Designing a minibinder for a DinB-like protein

The target is a DinB-like domain-containing protein from a Planctomycetota bacterium, and the sequence used here may be just one domain of it. The binder is a helical miniprotein of 83 residues.

Target sequence: MFTKAAFIKSLKTEAKIIKHLATQVPAGQLDYKPTPAQRSTIDLLRYLTTGGITSAIFATTGTWDHWEKLDAEAKKVDLATFAKAMDRQTKAIEKLLAKETDKTLQKKMIKTWGGEKVTLGEGLIVMVLNQFVAYRTQLFLYAKASGASHIGTSDLWRGKAAKPKKAAASG

Starting binder sequence: MRASEAMNLLWDRSQNSPNKKIYRRLFQLLMLKPMEAASAEDMAELKRIVSSPEVKSDPEAREAIRVIGDYFFDDPDFLERLQ

A model of the two together, with the target as the first chain:
Amino acid sequence: MFTKAAFIKSLKTEAKIIKHLATQVPAGQLDYKPTPAQRSTIDLLRYLTTGGITSAIFATTGTWDHWEKLDAEAKKVDLATFAKAMDRQTKAIEKLLAKETDKTLQKKMIKTWGGEKVTLGEGLIVMVLNQFVAYRTQLFLYAKASGASHIGTSDLWRGKAAKPKKAAASG
Amino acid sequence: MRASEAMNLLWDRSQNSPNKKIYRRLFQLLMLKPMEAASAEDMAELKRIVSSPEVKSDPEAREAIRVIGDYFFDDPDFLERLQ
């Protein structure tokens, strides 16, 4: 059974990995775009600091209330403030969900962005958690493609630099 | 009208309007995809929706589209360009 505690734990894990991946963005590459039609790395980072809370507000209230304020705050985020902004968002989502219970996650019916009727728990997975998973993967590829060739599975799934392989004997 | 009110109005149309199918697609094109990522096909569909009889006869929805264009795309003429 999917619980509020499991959702919050998963959210915090995603945020931890995302913060690590942000540290791996190569110097001078914040304007990198994989194609001209895609967000830049800095725009992706900024969206990551607000996309979760705006989606959680939508899942719980069915409205886009506060979006201008949250968008304006995201636009001020830079690499130096990114980790703090991610932590603020995680705390805000946790506070927003304080009144929800495991029962409301299972029983309360809401609509997704596309109008599909789902439980609140399903909505939090689809619109909040899966968003972080998708954009975490996108951030990993952005960092790697723009110069962080060293990052791999450990960075993407554990939020940690890979342990060094056993060194070949020198000489 | 504030940008969040414009979004709420278009969302309400997409759920509750007799024309909700067209407003659902409008909402997807405007709010769920970055305009920079919109294909030529997406833009053509957006123009068709905005010019449709259903949307042309809905002045509140048209004002919401204008507000969204102005706030999110920095384009106060966005609605006129789609007609």

The site combines aromatic and polar surfaces. Target F58 lies in a helix, followed by a loop carrying W64 and D65 and another helix carrying W67 and E68. A separate strand and loop contribute target K111 and W113. The starting binder meets these residues mainly through its first helix, with help from its second and fifth.

All structures and binding effects here come from computer models, and none has been measured. Each trial makes one or more replacements in the parent sequence, meaning the best design up to that point, and is judged against it.

1. Problem: What happens when the starting binder receives M35K/Y71K, in helices 2 and 5? Solution: The pair is predicted to strengthen binding, and both replacements enter the parent sequence. Binder M35 has no stable contact, whereas K35 grazes target A37 and Q38. Binder Y71 rests against target E68, while K71 lightly touches target W67 and K75. Elsewhere, binder Q28 gains contact with target G114, including a backbone hydrogen bond, and binder S4 meets target D65. Binder M7 and L32 lose their contacts with target W67 and W113, respectively. Lysines may suit these margins because they tolerate water well, but their faint contacts do not explain the gain, and neither can be credited alone.

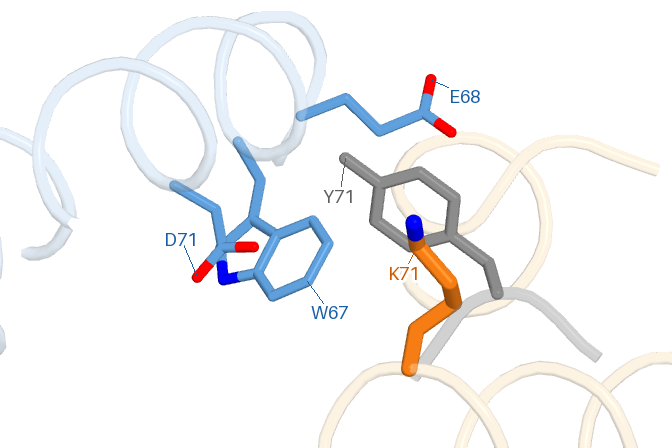
The Y71K replacement near target W67, E68 and D71, with the old side chain in gray, the new one in orange and target residues in blue. In every panel, a dashed line is a polar contact in that particular model; the description keeps to bonds found in a majority of the models.

2. Problem: How does the binder respond to R2Y/S4Y, which puts tyrosines in the opening loop and at the start of helix 1? Solution: The predicted effect is strongly negative, and the parent sequence stays. In the parent, binder R2 forms a salt bridge with target E68, and the small S4 sits against target D65. The variant cannot be placed reliably on the target, so its contacts are unknown. Tyrosine removes the positive charge at position 2 and adds much bulk at position 4. Crowding is a plausible cause, though this trial cannot separate the two replacements.

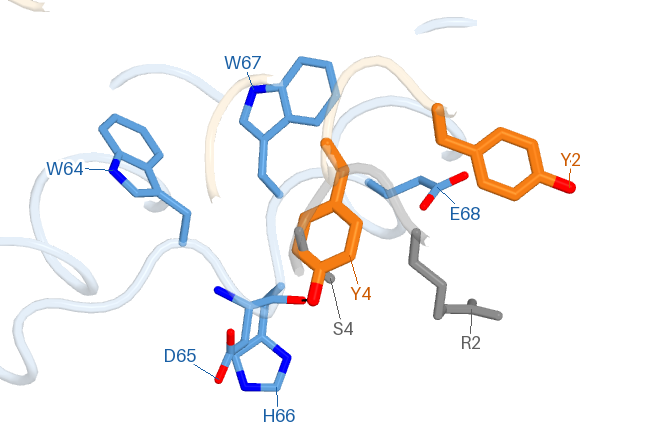
R2Y/S4Y beside target W64, D65, H66, W67 and E68.

3. Problem: What is the effect of W11S, in the middle of helix 1? Solution: This variant is a poorer predicted binder and is set aside. The broad ring of binder W11 lies against target F58, K111 and W113, linking separate parts of the target chain. Serine only brushes target F58 and W64. The likely cost is lost nonpolar surface, since a short hydroxyl side chain cannot cover aromatic rings and a lysine's hydrocarbon stem as tryptophan does.

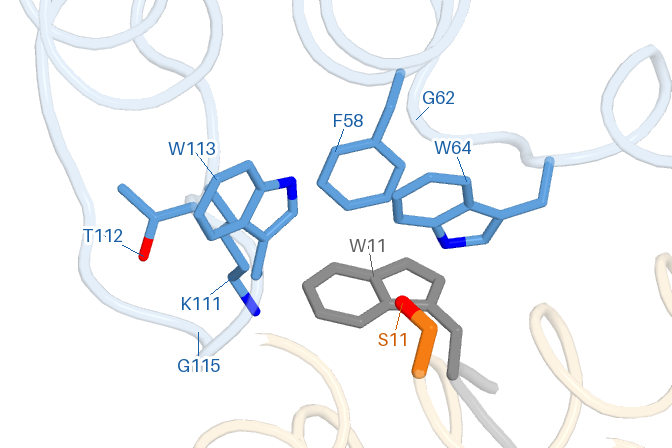
W11S with surrounding target residues, including F58, W64, K111 and W113.

4. Problem: How does N8L/F27A, spanning helices 1 and 2, compare with the parent sequence? Solution: It is predicted to be very harmful, and neither replacement is kept. Binder N8 touches target W64 and hydrogen-bonds to that residue's backbone and to target D65. Binder F27 also leans on target W64. The models give no dependable arrangement for the variant. Leucine is close to asparagine in size but cannot form side-chain hydrogen bonds, and alanine lacks phenylalanine's ring. Either loss could undermine the grip around target W64.

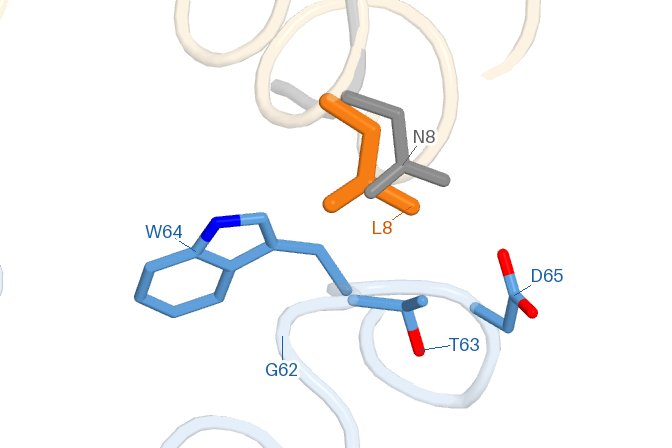
N8L near target T63, W64 and D65, with the variant laid onto the earlier design's pose.

5. Problem: What follows from S4V/N8Y, at positions one turn apart on helix 1? Solution: Predicted binding weakens greatly, so the parent sequence is unchanged. Binder S4 and N8 normally face the stretch containing target W64 and D65, where N8 makes its hydrogen bonds. Once again, the variant's placement is too uncertain to read contacts from. Valine adds a nonpolar branch, and tyrosine puts a large ring where a compact amide sat. The helix may need to approach this loop closely, although the responsible replacement remains unidentified.

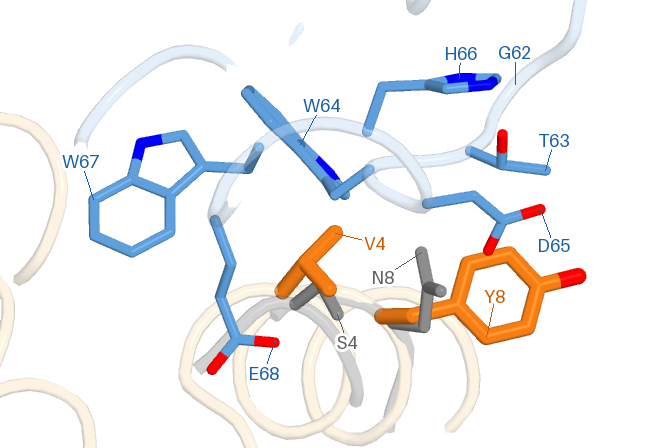
S4V/N8Y near target W64, D65, W67 and E68, with the variant laid onto the earlier design's pose.

6. Problem: What does R2Q do in the binder's opening loop? Solution: It is predicted to be harmless but offers no clear gain, so arginine stays. The salt bridge from binder R2 to target E68 gives way to a glancing contact by glutamine. That charge pair apparently contributes little, perhaps because water competes for it near the chain's end. Loss of the salt bridge alone is therefore an unlikely explanation for trial 2.

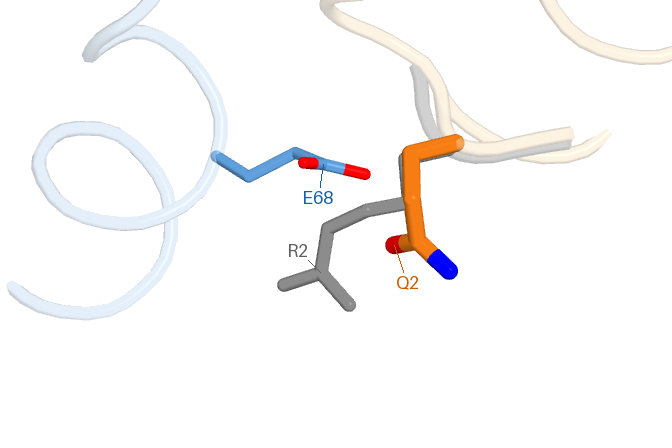
R2Q next to target E68.

7. Problem: What is the result of adding a hydroxyl near the start of helix 1 through A3S? Solution: The predicted effect is negative, and alanine is retained. Binder A3 nestles against target W67 and E68, with a backbone hydrogen bond to E68. Serine keeps only the W67 contact. Farther away, binder M31 loses target W64, while binder M7 gains target W67 and binder P34 gains a backbone hydrogen bond to target R39. Binder K33 also moves away from the like charge of R39. These scattered changes suggest that the hydroxyl fits less well than a plain methyl group and shifts the binder.

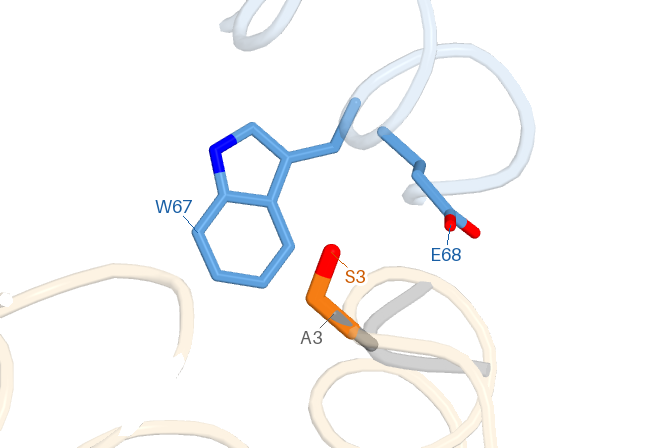
A3S beside target W67 and E68.

8. Problem: How does the design fare with P34I, near the end of helix 2? Solution: The replacement is predicted to strengthen binding greatly and joins the parent sequence. Binder P34 has no persistent target contact, whereas I34 makes a backbone hydrogen bond to target R39, and binder K33 no longer lies near that positive charge. Helix 1 also resettles. Binder S4 trades target D65 for W64 and a backbone hydrogen bond to E68, binder N8 reaches target T63, and binder A3 loses its close fit against E68. Similar changes around R39 appear in trial 7 without a net benefit, so they are probably only part of the explanation. Removing proline's ring may let the helix end seat better, while isoleucine supplies more nonpolar surface.

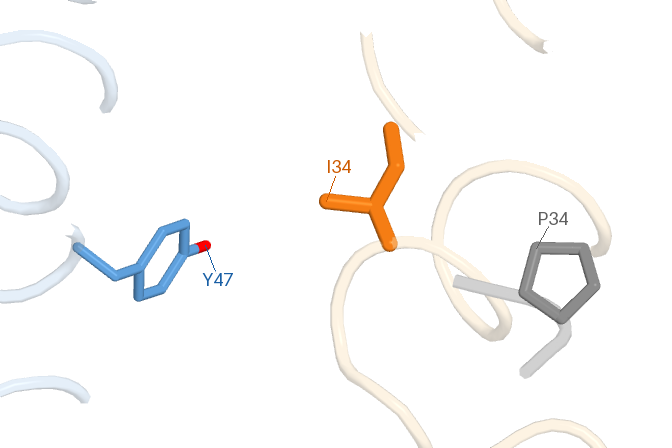
P34I near target Y47, with the old binder laid onto the new pose.

9. Problem: What comes of M31I/E36D, in helix 2 and the loop after it? Solution: The result is a better predicted binder, and both replacements are carried forward. Like the methionine before it, binder I31 lies against target W64 and W113. Binder D36 preserves glutamate's contacts with target Q38 and R39, including hydrogen bonds and the R39 salt bridge, and adds a hydrogen bond from its own backbone to Q38. Binder Q28 loses its hydrogen bond to target G114. Both new side chains are less flexible and may give up less freedom on binding, but their separate contributions are unknown.

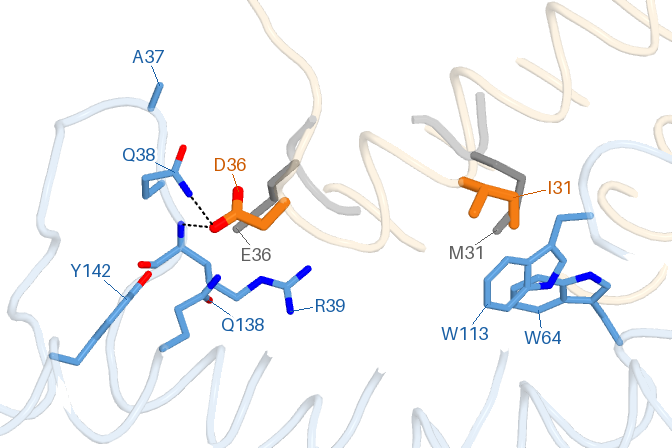
M31I/E36D with target residues including Q38, R39, W64 and W113.

10. Problem: What happens with N8G, on its own, in helix 1? Solution: Glycine is predicted to weaken binding severely and is not adopted. Binder N8 touches target T63 and hydrogen-bonds to target D65 and the backbone of W64, while G8 merely skims W64. Binder F72 also loses target W64, and a new backbone hydrogen bond from binder K35 to target R39 does not compensate. Glycine may loosen the helix as well. Together with trials 4 and 5, this suggests that asparagine's compact, hydrogen-bonding amide is especially well matched to the target loop.

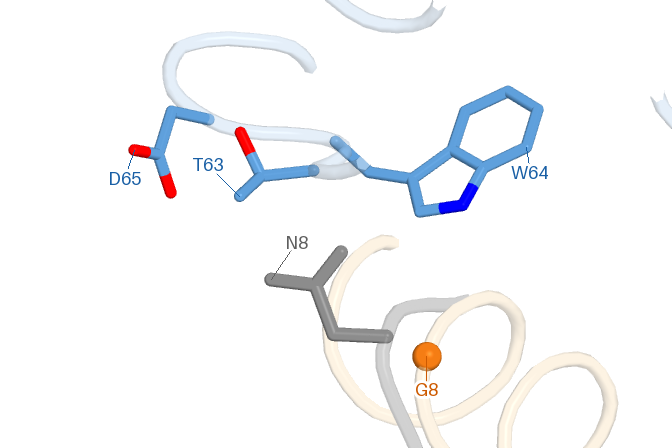
N8G beside target T63, W64 and D65.

11. Problem: How does R13L, on helix 1, affect the design? Solution: The predicted effect is neutral, and the parent sequence keeps arginine. Neither side chain holds a lasting contact with the target. Exchanging a charge for a nonpolar group probably matters little here because the position lies outside the interface.

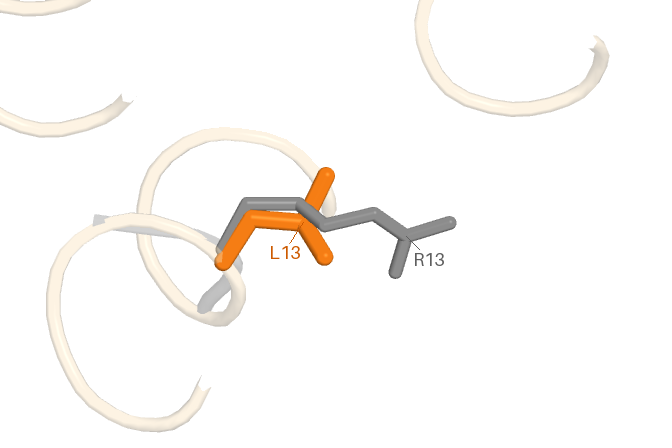
R13L, with no target residue close enough to be drawn.

12. Problem: What does R24L/Q28Y do along one face of helix 2? Solution: The pair is predicted to be helpful and becomes part of the parent sequence. Binder R24 and Q28 each touch target G114. Afterward, L24 covers target G114 and G115, and Y28 covers target W113 and G114. Binder F27 gains target F58, binder I34 gains target W64, and the backbone of binder K35 bonds to target R39, although binder W11 loses target W113. Glycines leave the backbone exposed, so this loop plausibly offers a flat surface for leucine and an aromatic ring. The gain belongs to the pair, since neither is tested alone.

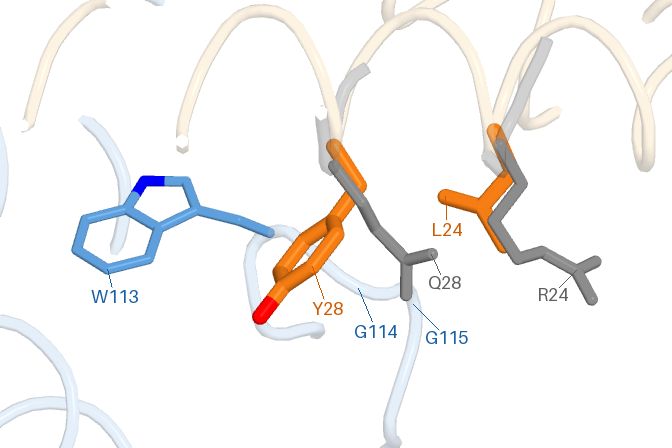
R24L/Q28Y against target W113, G114 and G115.

13. Problem: What is the consequence of K35Q, at the end of helix 2? Solution: Predicted binding is essentially unchanged, and lysine remains. By this stage, binder K35 rests on target W113, hydrogen-bonds to target Y47, and uses its backbone to bond to target R39 and Y135. Glutamine keeps all of these except the Y47 bond. Backbone placement and contact with W113 thus seem more important than the charged tip.

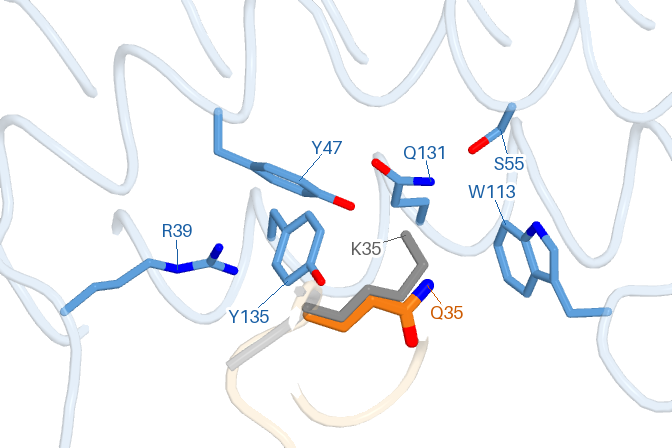
K35Q among target residues including R39, Y47, W113 and Y135.

14. Problem: How does the binder fare when Q15E adds a negative charge to helix 1? Solution: The replacement is predicted to be harmless, with no clear advantage, so glutamine stays. The hydrogen bond from binder Q15 to target K111 becomes a salt bridge. The added attraction may be offset by the cost of drawing charged groups out of water.

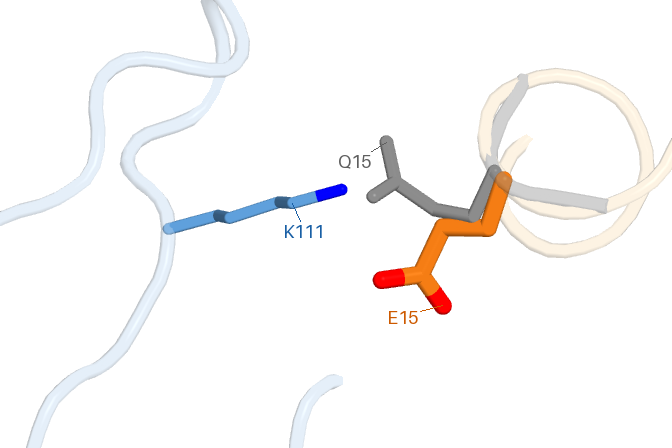
Q15E next to target K111.

15. Problem: What results from W11Y/K35W, in helices 1 and 2? Solution: The predicted effect is negative, and both replacements are dropped. Binder W11 contacts target F58 and K111, whereas Y11 keeps F58 but exchanges K111 for target G62. Binder W35 retains the backbone bonds to target R39 and Y135 and the contact with W113, losing the Y47 hydrogen bond. Glutamine loses that same bond at no evident cost in trial 13, which points toward the smaller ring at position 11. A penalty from tryptophan's bulk at position 35 cannot be excluded.

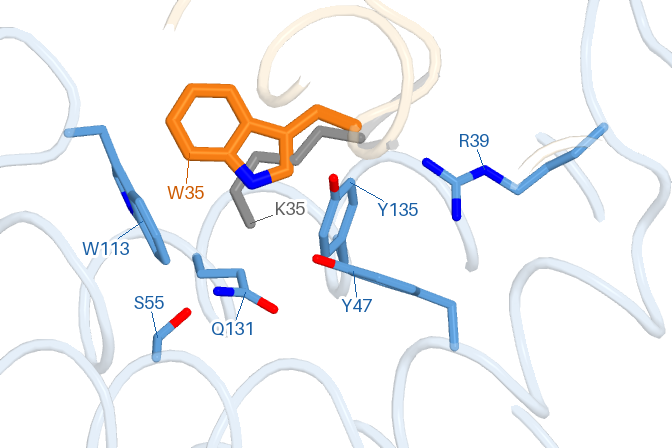
K35W among target residues including R39, Y47, W113 and Y135.

The best design is the one from trial 12, carrying R24L/Q28Y/M31I/P34I/M35K/E36D/Y71K. It is a far better predicted binder than the starting design, and its interface is modelled with confidence.

Final binder sequence: MRASEAMNLLWDRSQNSPNKKIYLRLFYLLILKIKDAASAEDMAELKRIVSSPEVKSDPEAREAIRVIGDKFFDDPDFLERLQ

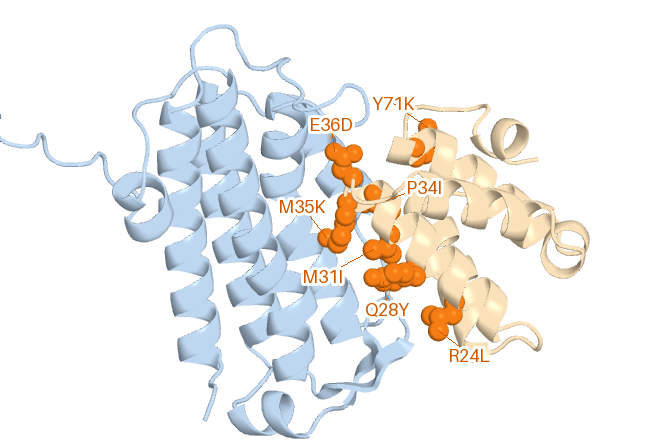
The whole final complex, with the target in pale blue, the binder in pale orange and side chains that differ from the start as orange spheres.

For this target, the predictions favor a close-fitting first helix. That means binder A3 against target W67, a compact N8 hydrogen-bonding to the loop at target W64 and D65, and a broad W11 over target F58 and K111. They also appear to favor a small S4, though that position changes only in paired replacements.

On helix 2, the predictions favor nonpolar and aromatic coverage of target W64 and the W113 to G115 segment, supplied by binder L24, F27, Y28 and I31. The clearest single gain comes from isoleucine in place of proline at binder position 34, which finally rests against target Y47 and W64. Next to it, the backbone of binder K35 and the short, acidic D36 engage the region around target R39. Binder K71 and F72 add contact with target W67.

The models discourage removing the amide at binder position 8, shrinking position 11, adding a hydroxyl at position 3, keeping proline at position 34 and, less certainly, enlarging position 4. Binder positions 2, 13, 15 and 35 each tolerate a change of charge, so the predictions favor attention to shape and well-placed hydrogen bonds over extra salt bridges at the edges.